# Substitutions in a minibinder against NusG

The target was the transcription termination/antitermination protein NusG from Clostridiaceae: MSWYAIFVKTGEEDVVGQYIHYHFHQSEYNLIIPKKKMNERREGKLYSVVKTLFPGYVFINIEMSVNMYYIINQIPKVYKILNNSCEFYSKINNAEIEPILRLIPENNIIDYSKVFMENSKIHVESGPLKGFEGLIKKIDKRKSRAKIALNFMGSEKLVELGIELITLADEKNKYK

The starting design was a 63-residue minibinder: QGYTDEEAIREVRKLIRENPGASEEEIYRLFYRYTKKSGPDKEAELRYARIFLEVYDEWKASQ

Computed backbone of the complex, before any changes:
């Protein structure tokens, strides 16, 4: 079985997932629609919301065939299965999908990471970004977000994840 | 300038005949290359996939 990316209308990811469940037996596939917690600011207050990690994408682990490709492409709101120019559906390389799978927890919702700054460097104290500091391109302190780079089908995708900024004093005090 | 249904059917039959022992996926990959001449759009890709499955299933049933 291999991982594939299904490109769908943004906002219809869960509906497409339900349609796939209708057409395939549960033993034939595994499906993930990764989500993330983020802060949103409304009237000066921060609220925690859940958003799709990759809007417009559904990931499926399946033994792909021409018939399954045909069925998936008939699903309303499906645009295509991502592919290289040489083939009609392409596996996601393990080097690309494994970082994504490691970021997502069992419930498919990426929680906040605790992050602090020391000597102008970004450190992850805890959470999903622990061990993935090299993926972090930028911190937005005002919005409490980290922008990270993930490779997907040979291109770089920039995604924002929710963070909790902590102070260096907070980090030192956790051992006292 | 896409291929007609008759042209596409003929090509699938030709590819099956010329590639004995090839898997369904190997034959469809060859057919996919043939169909790329007209450029991709979803409706054309679904039409060609349907033609392929119909022709291949008929051949397989006759084996």
């Amino acid at each position: 079985m291999s991982w594939y990316a299904i490109f769908v209308k943004t906002g219809e990811e869960d509906v497409v997932g339900q349609y796939i469940h209708y057409h395939f037996h549960q033993s034939e596939y595994n499906l993930i629609i990764p989500k993330k917690k983020m802060n949103e600011r409304r009237e000066g207050k921060l609220y925690s919301v859940v958003k799709t990690l990759f809007p417009g994408y559904v990931f499926i682990n399946i033994e792909m065939s021409v018939n399954m490709y045909y069925i998936i492409n008939q699903i309303p709101k499906v645009y295509k299965i991502l592919n290289n120019s040489c083939e009609f559906y392409s596996k996601i390389n393990n080097a690309e999908i494994e970082p994504i799978l490691r970021l997502i927890p069992e419930n498919n919702i990426i929680d906040y990471s605790k992050v602090f700054m020391e000597n102008s460097k970004i450190h992850v104290e805890s959470g999903p970004l622990k061990g993935f500091e090299g993926l972090i391109k930028k911190i937005d302190k005002r919005k409490s977000r980290a922008k990270i780079a993930l490779n997907f089908m040979g291109s770089e995708k920039l995604v924002e994840l929710g963070i909790e900024l902590i102070t260096l004093a907070d980090e030192k005090n956790k051992y006292k | 300038q896409g291929y007609t249904d008759e042209e596409a059917i003929r090509e699938v039959r030709k590819l099956i005949r010329e590639n004995p022992g090839a898997s369904e996926e190997e034959i469809y990959r060859l057919f996919y290359r043939y169909t790329k001449k007209s450029g991709p759009d979803k409706e054309a890709e679904l039409r060609y996939a349907r033609i392929f499955l119909e022709v291949y299933d008929e051949w397989k049933a006759s084996q």

The site had two parts. A helical stretch of the target, presenting V66, N67, Y69, Y70 and N73, lay mainly against the binder's third helix. A target loop carrying C86, E87, F88 and Y89 met the second helix. Throughout, residues numbered 64 or higher belong to the target, and all others to the binder.

None of these binders was made or assayed, so every structure and binding effect is a prediction. Each trial modified the current lead, initially the starting design, and was compared with it.

## Trial 1: E25N + K42Y

Binder E25, on the second helix, hydrogen-bonded to target Y89. K42, on the third, lay against N73 and hydrogen-bonded to the backbone of N73 and V78. Changing them to asparagine and tyrosine gave a predicted loss, with no reliable binding pose. A rigid phenol may be a poor replacement for a flexible amine reaching toward backbone carbonyls, although neither substitution was isolated.

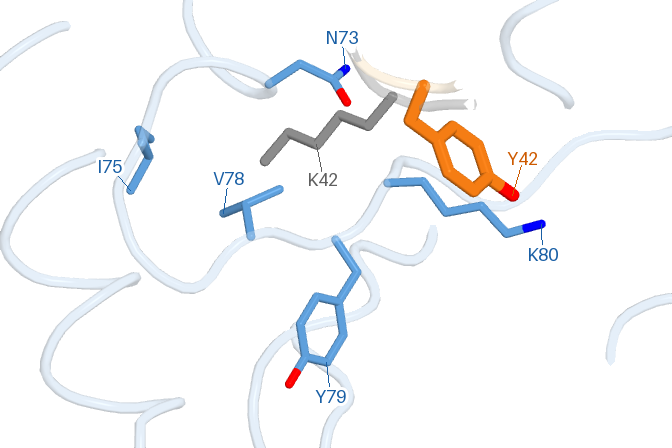
K42Y, overlaid on the earlier design's pose near target N73, V78 and Y79, with the old side chain gray, the new one orange and target residues blue. Here and below, any dashes link polar atoms that lie close in one sampled model; the text follows the consensus of the predictions, so the two can differ.

## Trial 2: K42E + L46V

The backbone-binding K42 became glutamate, while L46, which rested on target Y70 and N73, became valine. The pair underperformed in silico, and its placement on the target was uncertain. A carboxylate cannot donate hydrogen bonds to carbonyls, and valine has less reach than leucine, so either change could have been responsible.

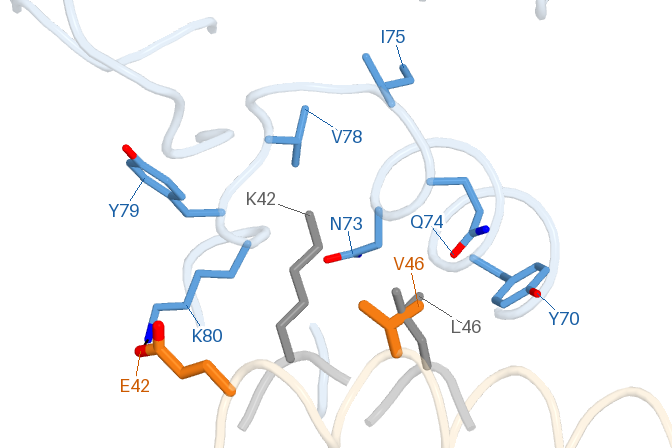
K42E + L46V beside target Y70, N73 and V78.

## Trial 3: L46F

Phenylalanine alone replaced the leucine lying against target Y70 and N73. Predicted affinity was lower. No dependable complex emerged, but since both side chains are hydrophobic, the likely difficulty was the size or flat shape of the ring.

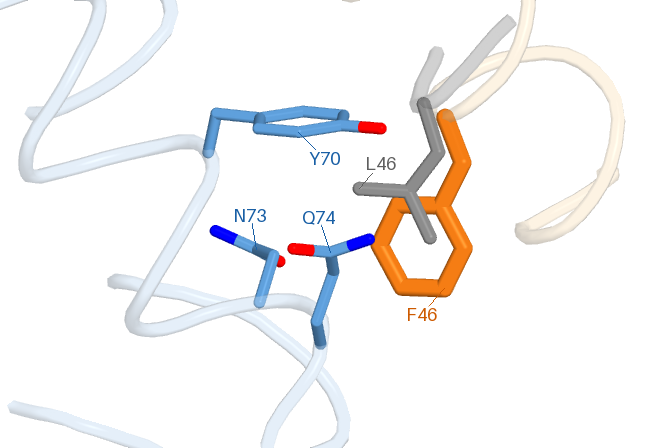
L46F beside target Y70, N73 and Q74.

## Trial 4: E25I

Isoleucine took the place of binder E25, the hydrogen-bond partner of target Y89. The result was a predicted loss, without a well-defined pose. A hydrocarbon side chain cannot form that bond, which suggested that position 25 benefited from a polar group.

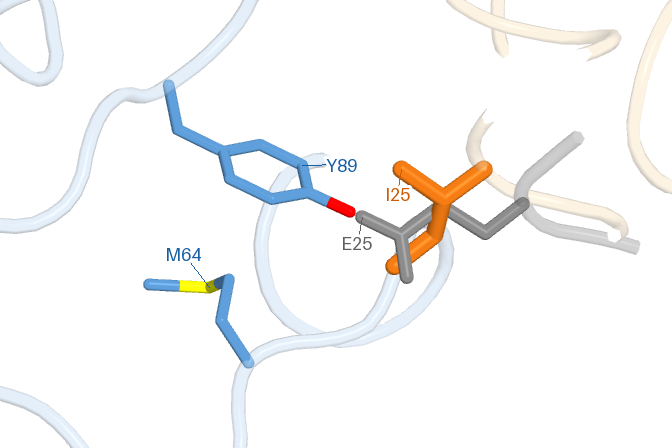
E25I near target M64 and Y89.

## Trial 5: Y32K + R50Y

Binder Y32 covered C86, E87 and F88 in the target loop, and R50 leaned on target Y70. With lysine and tyrosine in their respective places, the design underperformed in silico. Its binding mode was unresolved. Losing a broad ring against the loop was one plausible cause, and fitting a new ring beside Y70 was another.

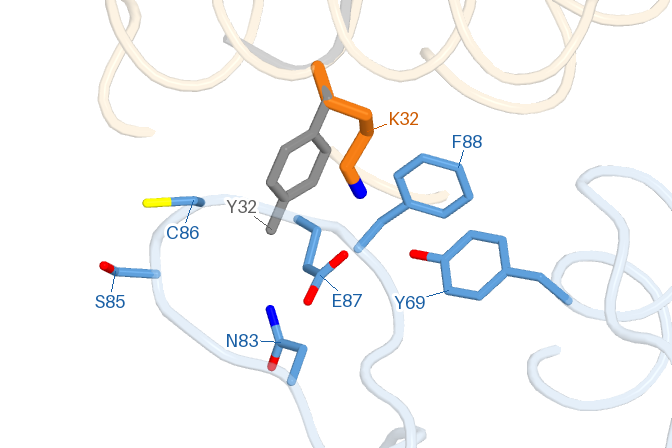
Y32K, superimposed on the earlier design's pose, with target C86, E87 and F88.

## Trial 6: K42E + E45G

Two third-helix hydrogen bonders changed together: K42, which reached the target backbone at N73 and V78, and E45, which met target Y69. Predicted affinity fell, and the variant could not be placed with confidence. Glutamate again removed the donor at position 42, while glycine eliminated a side chain and may have loosened the helix.

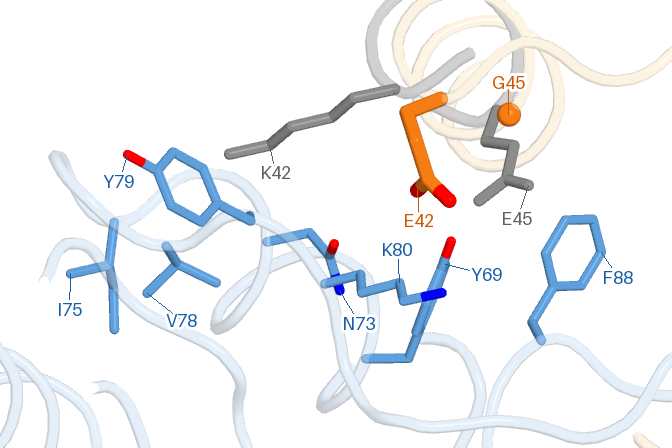
K42E + E45G near target Y69, N73 and V78.

## Trial 7: L46T + L53Y

Binder L46 touched target Y70 and N73, while L53 sat among V66, N67 and Y70. Substituting threonine and tyrosine produced a predicted loss and no trustworthy pose. The leucines had flanked Y70 with nonpolar surface, and shrinking one while enlarging the other may have spoiled that fit.

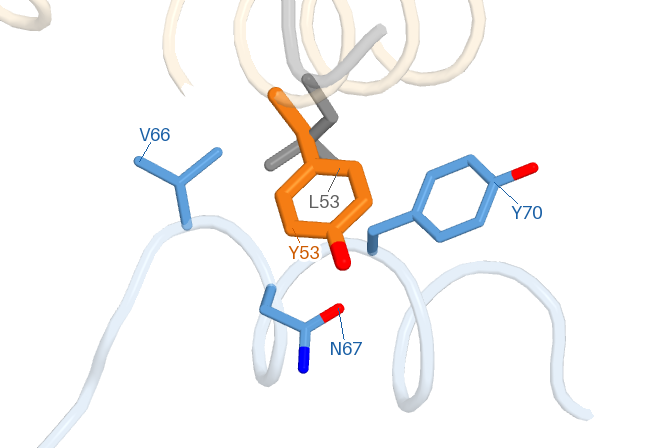
L53Y beside target V66, N67 and Y70.

## Trial 8: R50Y + L53T

Binder R50 and L53 both contacted target Y70, with L53 also reaching V66 and N67. The tyrosine and threonine combination underperformed in silico, leaving its contacts uncertain. Short, polar threonine would probably cover less of this patch, though the tyrosine could also have been at fault.

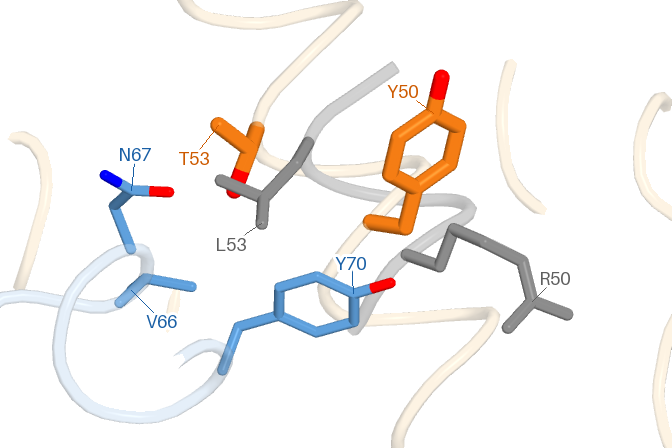
R50Y + L53T with target V66, N67 and Y70.

## Trial 9: Y32M + R50E

Methionine replaced Y32 against the target's C86–F88 segment, and glutamate replaced R50 against target Y70. Predicted affinity was lower than the current lead's. No convincing pose was available to explain this. Methionine lacks a flat face, and glutamate both shortens arginine's reach and reverses its charge, so there were several possible costs.

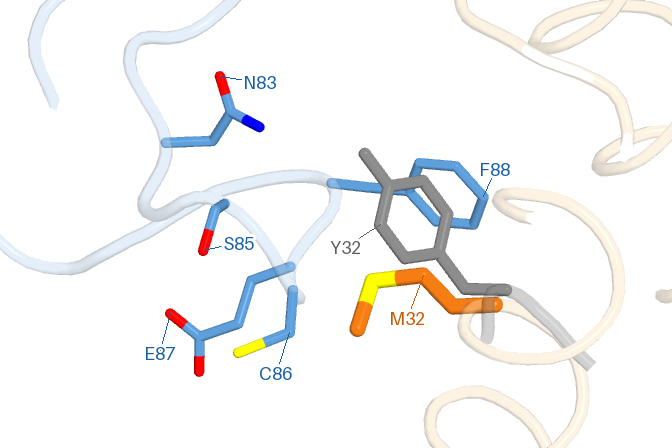
Y32M beside target C86, E87 and F88.

## Trial 10: Y32F + L53F

Phenylalanine was placed both at Y32, on the target loop, and at L53, among target V66, N67 and Y70. A predicted loss followed, again with an unsettled binding mode. Keeping a ring at position 32 was therefore not enough in this pairing. The missing hydroxyl or the added bulk at 53 might have mattered.

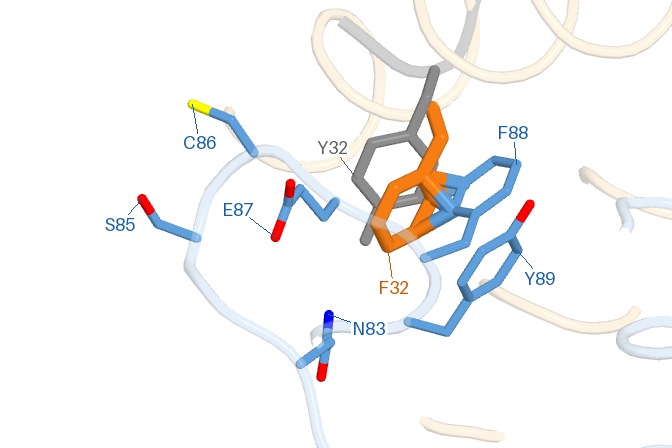
Y32F near target N83, C86, E87 and F88.

## Trial 11: Y32R + R50Q

Binder Y32, over target C86, E87 and F88, became arginine, and R50, on target Y70, became glutamine. This variant underperformed in silico and yielded no reliable pose. Any attraction between the new arginine and E87 apparently failed to offset the changes in packing. The starting design remained the current lead.

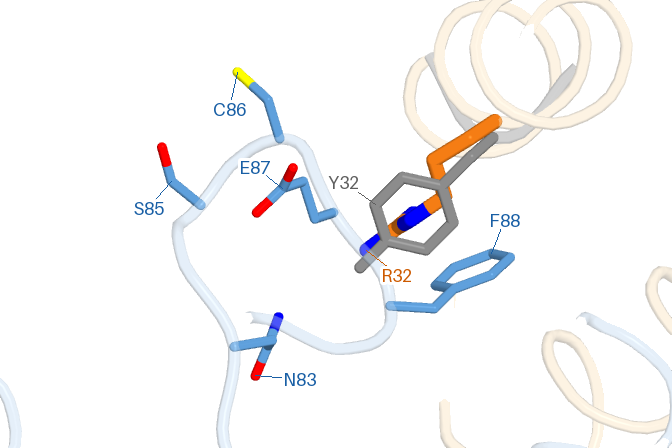
Y32R beside target C86, E87 and F88.

## Trial 12: E25N + R29K

Binder E25 hydrogen-bonded to target Y89, and R29, one helical turn away, formed a salt bridge with E87. Asparagine and lysine at these positions gave a predicted gain, and both were carried into the new current lead.

N25 kept the bond to Y89 and added one to the backbone of target M64. K29 lay against E87 without the salt bridge. Nearby, binder E24 gained contact with V66, Y28 with Y89, and Y32 with S85. The shorter side chains may have let the second helix settle closer, though the credit could not be divided between them. The presence of E25N here also made K42Y the likelier liability in trial 1.

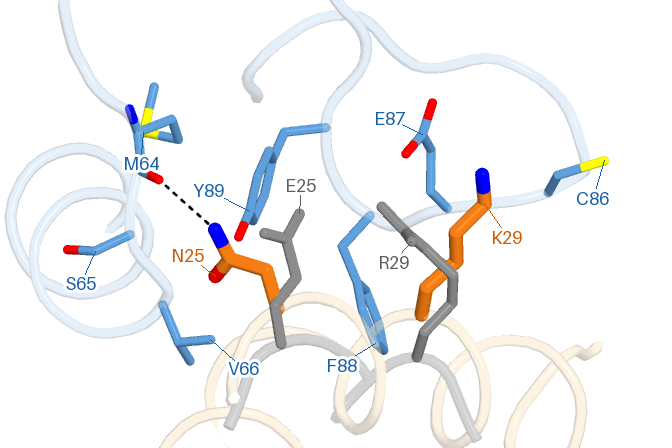
E25N + R29K with target M64, E87 and Y89.

## Trial 13: Y28F

Binder Y28 sat between the two parts of the site, touching target V66, Y69, F88 and Y89. Removing its hydroxyl brought a large predicted gain, and Y28F joined the current lead.

F28 kept the same partners, while binder F31 and T35 came into contact with F88. The E45 hydrogen bond to Y69 disappeared, as did the packing of K42 against N73. The hydroxyl had probably been costly to bury among these largely nonpolar side chains, and its removal may have allowed a snugger fit around F88.

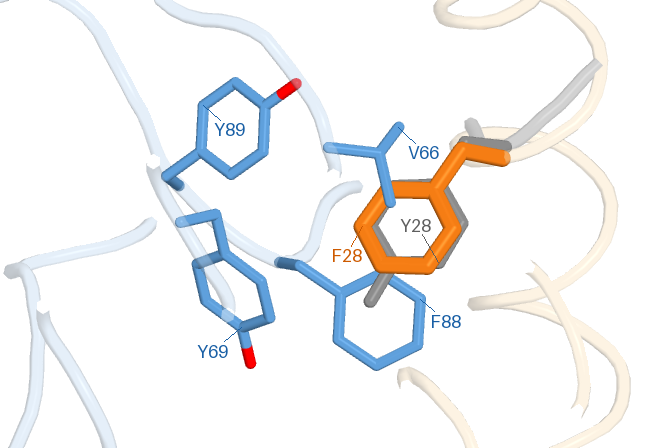
Y28F among target V66, Y69, F88 and Y89.

## Trial 14: K29H + A49L

Binder K29 rested on target E87, and A49, on the third helix, touched Y69. With histidine and leucine substituted, predicted affinity was far lower.

H29 contacted E87, F88 and Y89 and hydrogen-bonded to the F88 backbone. L49 reached Y70 as well as Y69, and the E45–Y69 bond returned, but binder F31 lost touch with F88. The added contacts did not account for the loss. Possibly the bulkier residues disturbed the packing around F88.

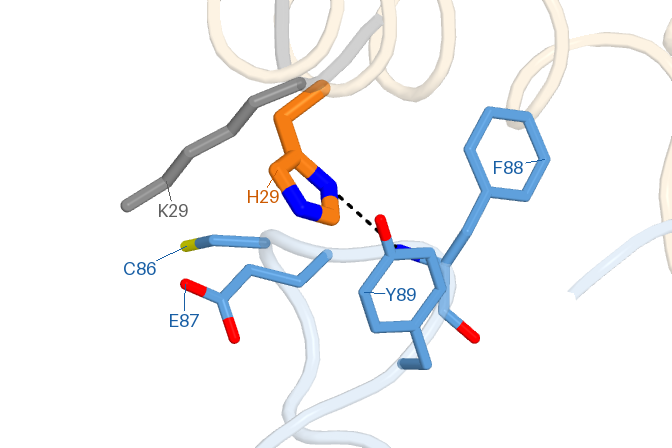
K29H beside target E87, F88 and Y89.

## Trial 15: L46I + A49D

Isoleucine replaced L46 against target Y70 and N73, and aspartate replaced A49 against Y69. The design underperformed in silico by a wide margin, with no credible pose. Burying a carboxylate against an aromatic surface would be expensive, although isoleucine's different branching could have contributed.

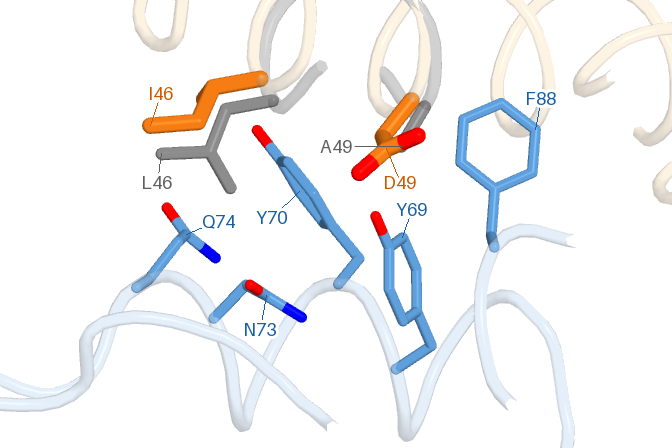
L46I + A49D, overlaid on the earlier design's pose near target Y69, Y70 and N73.

## Trial 16: D41N

D41, in a binder loop, had no persistent contact with the target. Changing it to asparagine left predicted affinity about the same, and the current lead was kept. N41 also stayed clear of the target. A hydrogen bond between binder Y32 and target N83 was lost, suggesting that this bond contributed little.

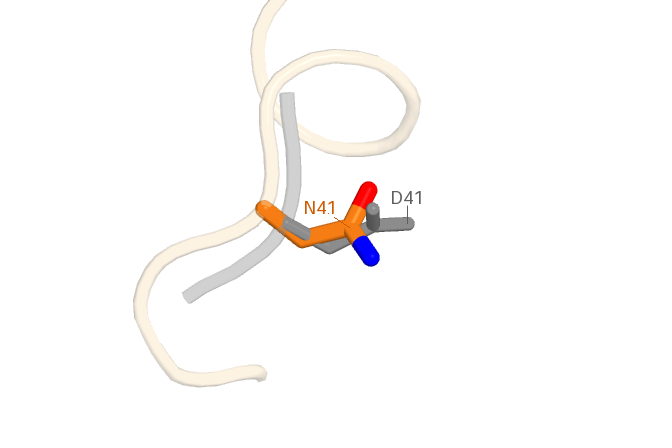
D41N, with no target residue close enough to be drawn.

## Trial 17: A49L

Leucine replaced the alanine touching target Y69, this time with K29 unchanged. The outcome was a predicted loss.

L49 contacted Y69, Y70 and F88, while binder E45 regained its bond to Y69 and also touched F88. More contact again did not help, perhaps because leucine wedged apart surfaces that alanine allowed to meet. The loss was smaller than in trial 14, implying that K29H had added to the damage there.

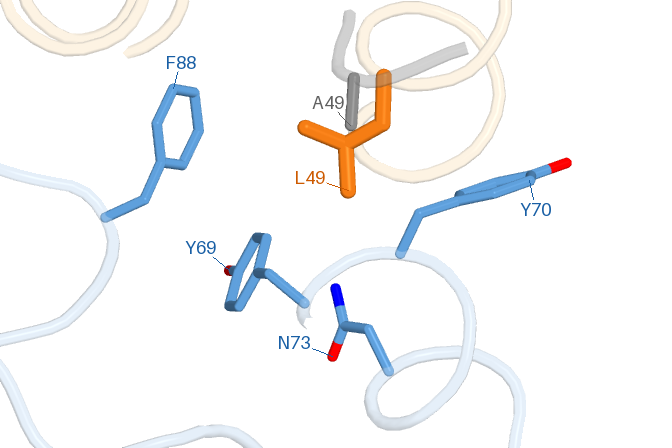
A49L among target Y69, Y70 and F88.

## Trial 18: Q1M

Methionine replaced the binder's N-terminal glutamine, which made no steady contact with the target. Predicted affinity was essentially unchanged, and the substitution was not retained. M1 likewise found no partner, and a new contact between binder K29 and target C86 brought no evident benefit.

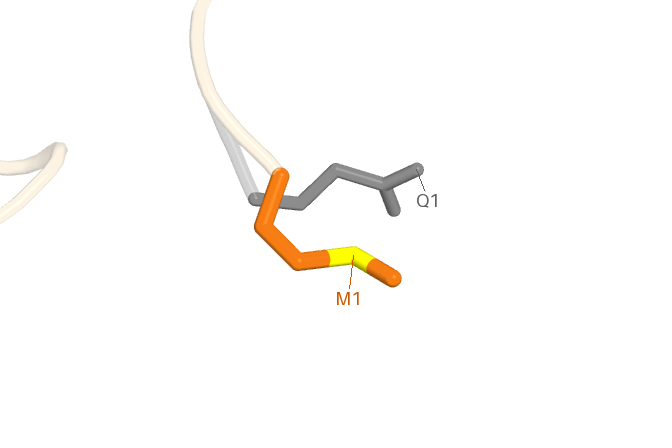
Q1M, with no target residue near enough to be shown.

## The final design

The best design carried E25N + Y28F + R29K: QGYTDEEAIREVRKLIRENPGASENEIFKLFYRYTKKSGPDKEAELRYARIFLEVYDEWKASQ

It far outperformed the starting design in silico, and its interface was modelled with confidence.

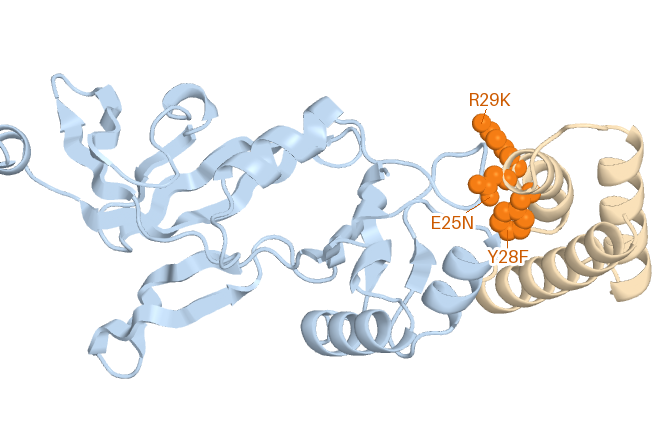
The final complex, with the target pale blue, the binder pale orange and the side chains that differ from the start as orange spheres.

## What this target wants from a binder

The predictions favored a nonpolar ring at binder position 28, among target V66, Y69, F88 and Y89. Phenylalanine over tyrosine was the clearest single improvement. Around it, binder F31, Y32 and T35 enclosed F88, and K36 bonded to the S85 backbone. Position 25 appeared to need a polar partner for Y89, with asparagine favored when paired with lysine at 29.

On the third helix, the predictions favored keeping K42 as a donor to the target backbone, leucines at 46 and 53 around Y70, and a small alanine at 49 against Y69, with F52 covering V66. Every variant that replaced Y32, K42, R50 or L53 showed a predicted loss, but each carried a second substitution and lacked a reliable pose, so these individual preferences remained tentative.

The changes to avoid, on these predictions, were isoleucine at 25, phenylalanine at 46, leucine at 49, and probably aspartate at 49 and histidine at 29. The substitutions at 1 and 41, which made no steady target contact, had little effect. The R29–E87 salt bridge and the E45–Y69 hydrogen bond were both absent from the final design, suggesting that a close, chemically matched fit mattered more than accumulating contacts.